# A helical minibinder against Parkin coregulated

The starting design is an 85-residue minibinder that lays its third helix across Parkin coregulated, a protein from jawed vertebrates, of which the sequence here may be a single domain.

Target: AWSPLVEIEKLDYHHYLPLFFDGLCEMTFPYEFFARQGIHDMLEHGGNKILPVIPQLIIPIKNALNLRNRQVICITLKVLQHLVVSADMVGEALVPYYRQILPILNIFKNMNGELSY

Starting design: DEIEKKVVKLANEYRRIKNSGDSDDVKEKRLKNLIKKLHKLRKEVKKALKRASDRGASEMYKIETIILLRVSEVLIKEAEEIIAQ

Modelled complex:
């Protein structure tokens, strides 16, 4: 049977993956739920297309973390965890950008940053 | 968009049922009814996506519609998990 997930595999990830990551800033249900589902589906089905796009995801990730919103930070961290395991070598690809992300994570850690709602 | 509005309506209905003070029996009844609505909507979204694909609709419209389809499927799963507990 026809599957919508095949359509995701055909997407231009250089254009759409960063666009979906901009949705990390969405805070209003159910639109934040829609955004998170879109990111999840792209990461699950992106395969080899994900790694080359990593440099383009840094600004959306920083923008989300800079909102200093506990829920958005927690979701962004979950998305980063998913991103690292979504394709080979993604963790290594993120190393050059760690300085841009780490200070915000330290602020969240000091705010006792366990996932909560 | 008519499809998006319907998905938002049922997502909000789910949240209201989940967060209500209703007894487990009442929640189960309401969730079973919601699941029936979600299955009907899922079929409608799937048809809309097929038509969009056949007509060469914009990639953005197709992506948004895929997300709505996946949301309908996730809502069904979550509702079923609550009923099963």

On helix 3, Ile63, Ile66 and Ile67 cover a hydrophobic target surface that includes Ile8, Leu11, Phe20 and Phe34. Binder Glu59 hydrogen-bonds to target Tyr16, and binder Arg70 forms a salt bridge with target Asp41. Helix 1 rests against the target's Phe29, Pro30, Tyr31 and Phe34, while helix 2 reaches its Trp2 and Pro4. All structures and outcomes here come from computation, and none has been checked at the bench.

## 1. I66L

Binder Ile66, on helix 3, sits against target Pro4, Glu7 and Ile8. With leucine, predicted affinity falls. The variant cannot be placed reliably, so contacts offer no explanation.

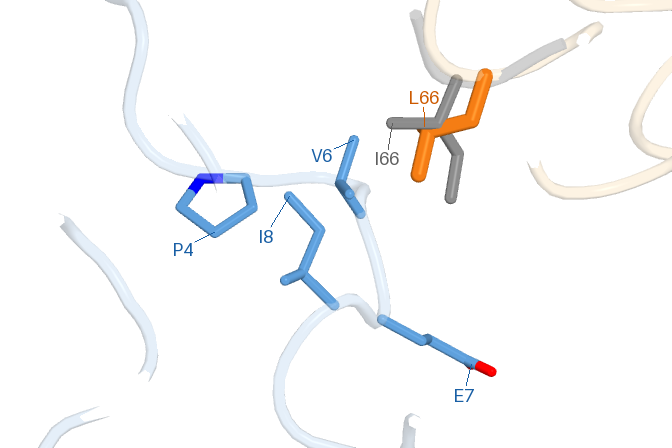
I66L beside target Pro4, Val6, Glu7 and Ile8, with the old side chain gray, the new one orange and target residues blue. Each close-up shows one of several predicted models, with close polar atoms joined by dashes; only those that persist from model to model count as bonds in the text.

## 2. E4Q

Glu4 on binder helix 1 only grazes target Tyr31. Predicted affinity decreases when it becomes glutamine. The binding mode is uncertain, and so marginal a contact does not account for the loss.

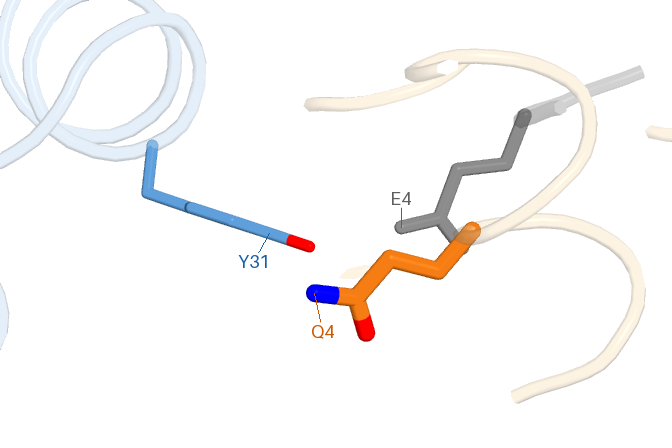
E4Q near target Tyr31.

## 3. R15A

Binder Arg15, also on helix 1, lies against target Phe29. Trimming it to alanine lowers predicted affinity. No dependable pose emerges; perhaps the aromatic ring needs a long or cationic partner.

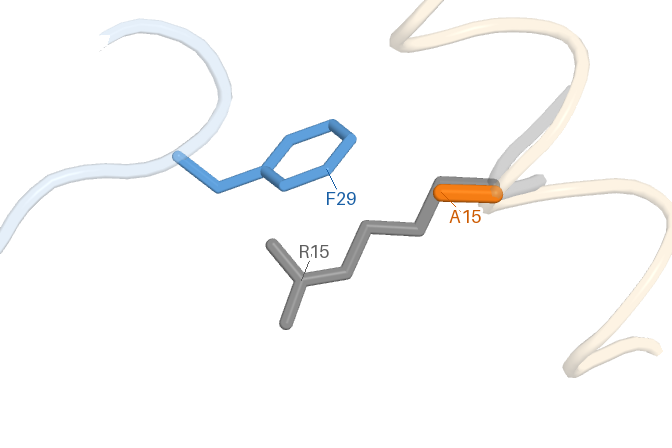
R15A and target Phe29, with the variant superposed on the earlier pose.

## 4. I66L/V71G

Leucine at binder position 66 returns, paired with glycine for Val71, which contacts target Phe33, Phe34 and Gln37 from helix 3. Predicted affinity is about unchanged, and the starting design remains the incumbent.

The binder shifts: Leu66 meets target Val6 and Tyr16, Gly71 hardly reaches target Phe34, and Leu49 leaves target Trp2 and Pro4. Since I66L alone does harm, glycine appears to compensate, possibly by letting the helix settle differently.

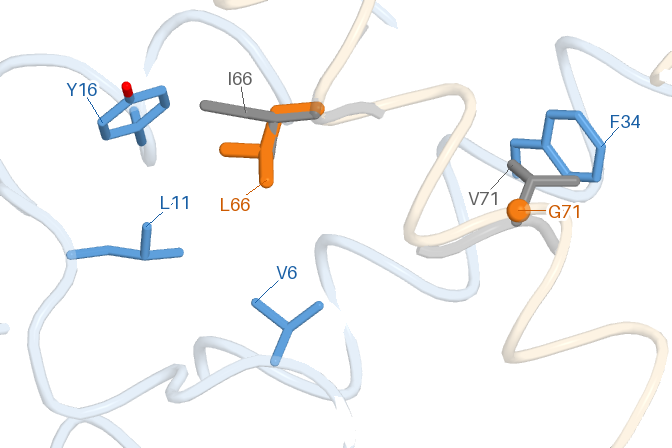
I66L/V71G with target Val6, Leu11, Tyr16 and Phe34, the old binder superposed on the new pose.

## 5. K46R/V71S

Lys46 on binder helix 2 brushes target Trp2, while binder Val71 faces target Phe33, Phe34 and Gln37. With arginine and serine in their places, predicted affinity rises sharply, and this variant becomes the incumbent.

Arg46 just reaches target Pro4; Ser71 keeps both phenylalanines but gives up Gln37. A smaller side chain may ease crowding there, though this variant alone cannot apportion the credit.

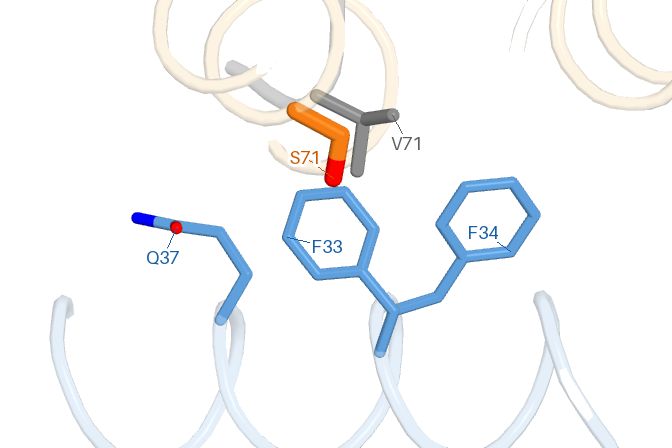
V71S beside target Phe33, Phe34 and Gln37.

## 6. L75E

Leu75, farther along binder helix 3, leans on target Phe33. Glutamate brings a large fall in predicted affinity. The complex is no longer well defined, plausibly because a carboxylate makes a poor cover for a nonpolar ring.

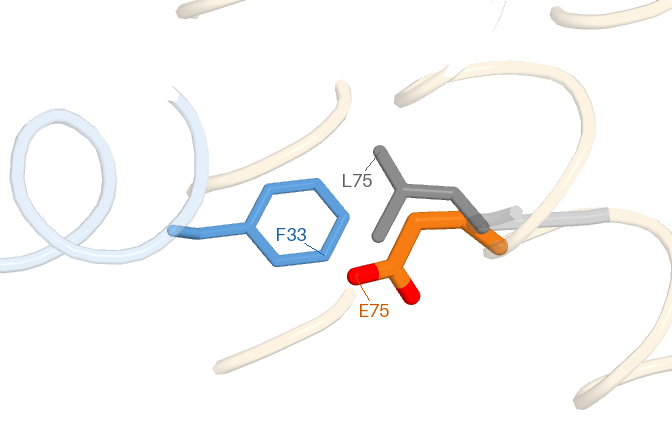
L75E and target Phe33, with the variant superposed on the earlier pose.

## 7. S71V

Binder Ser71, against target Phe33 and Phe34, reverts to valine while Arg46 stays. Predicted affinity decreases steeply, and the placement becomes unreliable. This isolates serine as essential to the earlier gain; valine's branched side chain probably fits less comfortably against the rings.

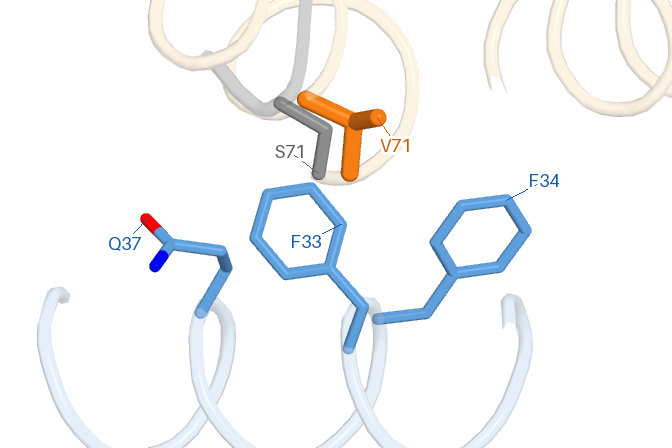
S71V beside target Phe33, Phe34 and Gln37.

## 8. N12D

Asn12 on binder helix 1 skims the target loop at Phe29 and Pro30. On replacement with aspartate, predicted affinity falls a long way. There is no trustworthy pose to inspect, but the similar shapes suggest that the new charge or the lost amide donor is responsible.

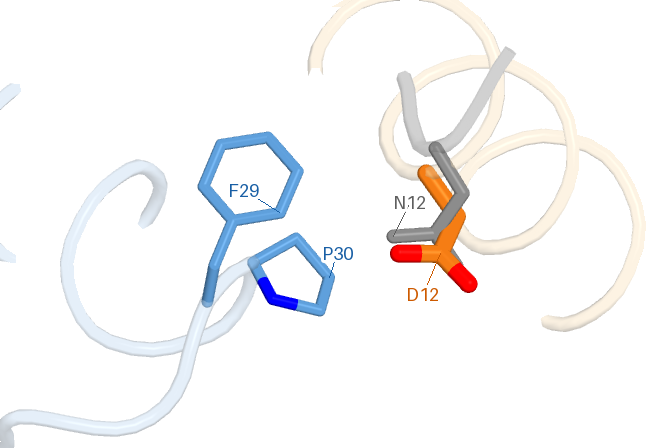
N12D near target Phe29 and Pro30.

## 9. K50N

Lys50 on binder helix 2 lies along target Trp2. Asparagine leaves predicted affinity much the same and is not kept. The shorter side chain scarcely reaches the indole, so this contact seems to contribute little.

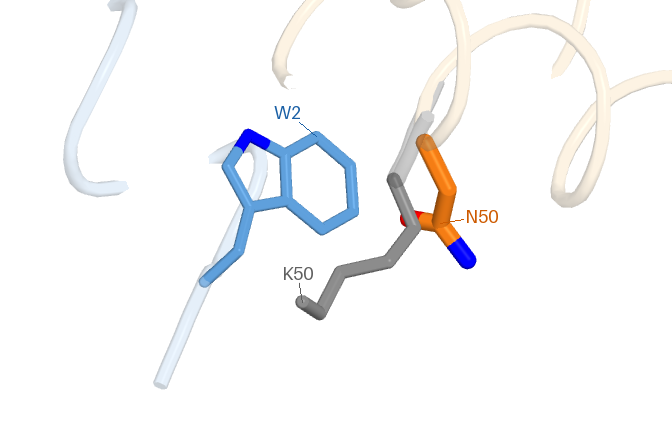
K50N beside target Trp2.

## 10. L49F

Next door, binder Leu49 contacts target Trp2 and Pro4. Phenylalanine increases predicted affinity greatly and joins the incumbent.

Phe49 meets target Trp2 and Glu7, and binder Arg46 and Ile66 also close on Trp2. Binder Glu4 gains a hydrogen bond to target Tyr31, while Glu59 and Met60 lose contacts with target Leu11 and Tyr16, respectively. The likely benefit is a snugger, aromatic seat for the tryptophan.

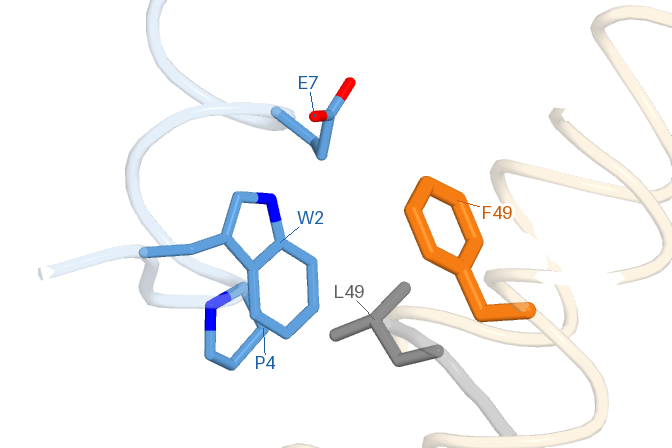
L49F with target Trp2, Pro4 and Glu7.

## 11. E4V/L68V

Valines replace binder Glu4, hydrogen-bonded to target Tyr31, and helix 3's Leu68, which touches target Phe34. Predicted affinity falls heavily.

Neither valine holds a steady target contact. Binder Arg46 gains a hydrogen bond to the target's Trp2 backbone, but Glu59 loses its bond to target Tyr16, and Met60 and Ile66 part from target Leu19 and Trp2. Valine may be too short, though neither replacement can be singled out.

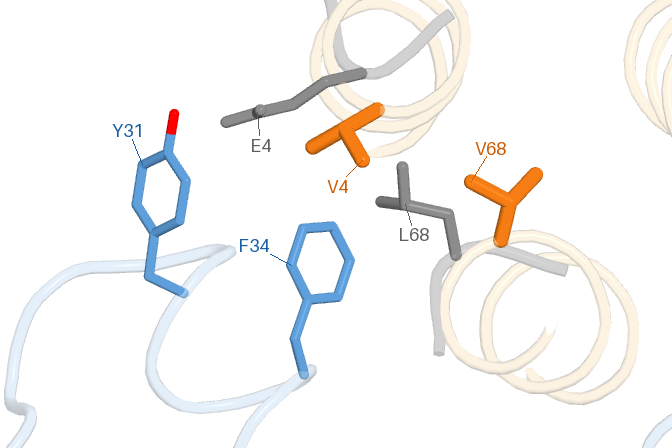
E4V/L68V with target Tyr31 and Phe34.

## 12. R46K

Binder Arg46 now rests on target Trp2. Predicted affinity holds about level with lysine, so arginine stays. Lysine makes the same contact, suggesting that either long, basic side chain serves.

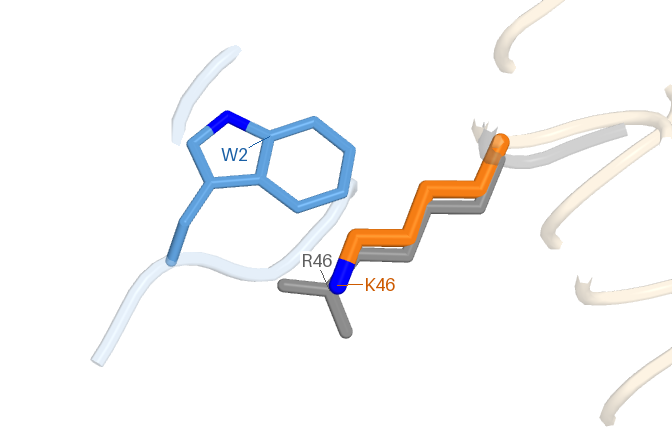
R46K beside target Trp2.

## 13. V74T

Val74 on binder helix 3 touches target Phe33 and Gln37. Predicted affinity rises with threonine, which is carried forward.

Thr74 retains Phe33 and hydrogen-bonds to Gln37. Binder Ile67 and Arg70 also pick up that glutamine, although Glu4 loses its bond to target Tyr31. Threonine seems suited to this mixed surface, offering a methyl for the ring and a hydroxyl for the amide.

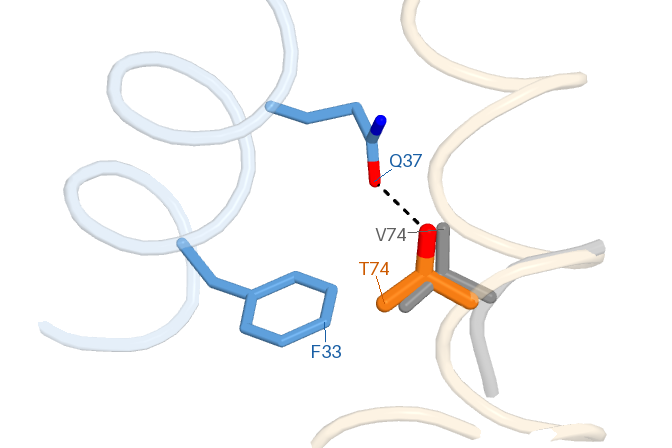
V74T with target Phe33 and Gln37.

## 14. S71F

An aromatic ring replaces binder Ser71 beside target Phe33 and Phe34. The result is a large decrease in predicted affinity. No convincing pose remains, consistent with there being little room here.

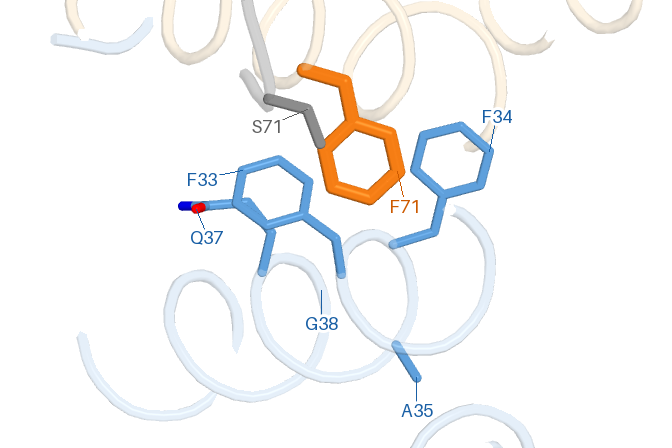
S71F among target Phe33, Phe34, Ala35, Gln37 and Gly38.

## 15. R46K

Binder Arg46, still on target Trp2, again becomes lysine, now with Thr74 present. Predicted affinity hardly moves, and the incumbent stands. Lysine preserves the contact, so the two again look interchangeable.

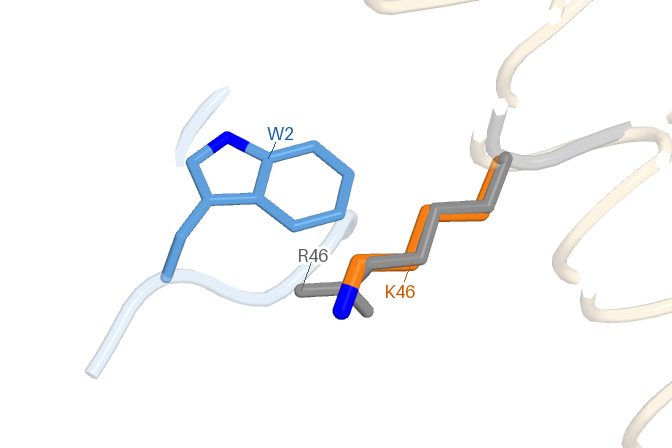
R46K against target Trp2.

## 16. T74W

Binder Thr74 contacts target Phe33 and hydrogen-bonds to target Gln37. With tryptophan, predicted affinity falls sharply.

Trp74 keeps Phe33 but loses the hydrogen bond. Binder Ile67 separates from target Gln37 and Gly38, and Arg70 from Gln37, although binder Glu4 regains its bond to target Tyr31. The bulky indole probably props helix 3 away.

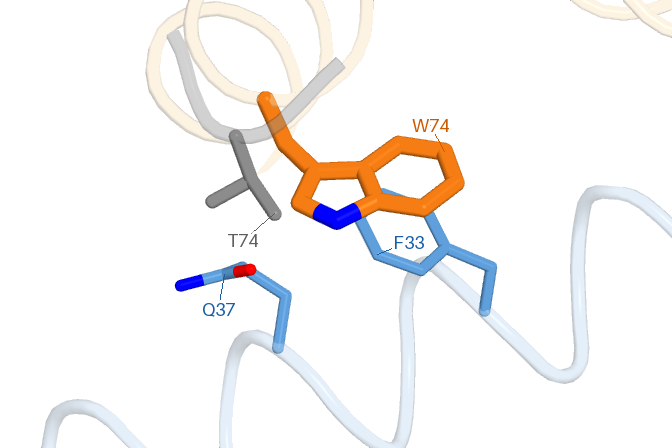
T74W with target Phe33 and Gln37.

## 17. A11F

Ala11 on binder helix 1 nestles against target Phe29 and Pro30. Predicted affinity is essentially unchanged by phenylalanine, and alanine stays. The ring keeps both contacts and adds target Phe33 and Phe34; the cost of accommodating it may offset that extra packing.

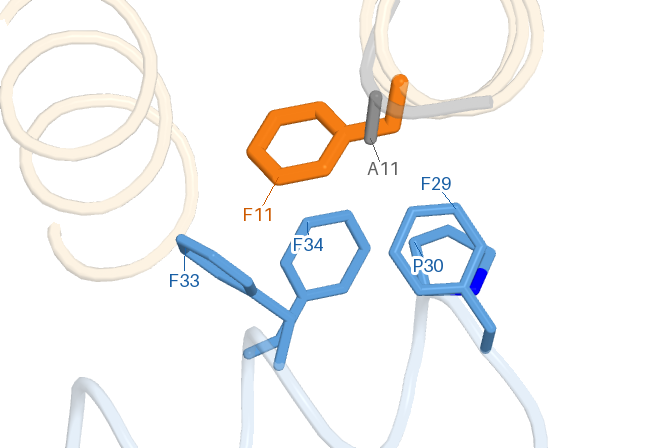
A11F among target Phe29, Pro30, Phe33 and Phe34.

## The resulting design and the target's preferences

The best design is variant 13, carrying K46R/L49F/V71S/V74T. Its interface is modelled with confidence, and its predicted affinity is far above that of the start.

Final design: DEIEKKVVKLANEYRRIKNSGDSDDVKEKRLKNLIKKLHKLRKEVRKAFKRASDRGASEMYKIETIILLRSSETLIKEAEEIIAQ

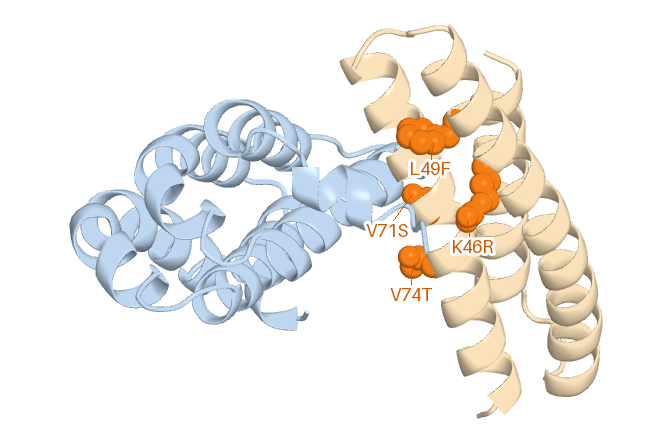
The final complex, with the target pale blue, the binder pale orange and side chains that differ from the start as orange spheres.

The predictions favor a largely hydrophobic helix 3 face, with Ile63, Ile66, Ile67, Leu68 and Leu75, supported by Glu59 and Arg70 pairing with target Tyr16 and Asp41. For binder positions 59, 63, 67 and 70, never varied, this rests on modelled contacts alone.

Against target Phe33, Phe34 and Gln37, they favor small hydroxyl-bearing residues: serine at binder position 71 and hydrogen-bonding threonine at 74. Target Trp2 is best served by an aromatic Phe49, with arginine or lysine at 46. On helix 1, they favor keeping Glu4, Asn12 and Arg15, while position 11 tolerates a ring without benefit.

They disfavor valine or phenylalanine at 71, tryptophan at 74, acidic residues at 12 and 75, leucine alone at 66, and paired valines at 4 and 68. On this surface, matching size and polarity appears to matter more than simply adding contacts.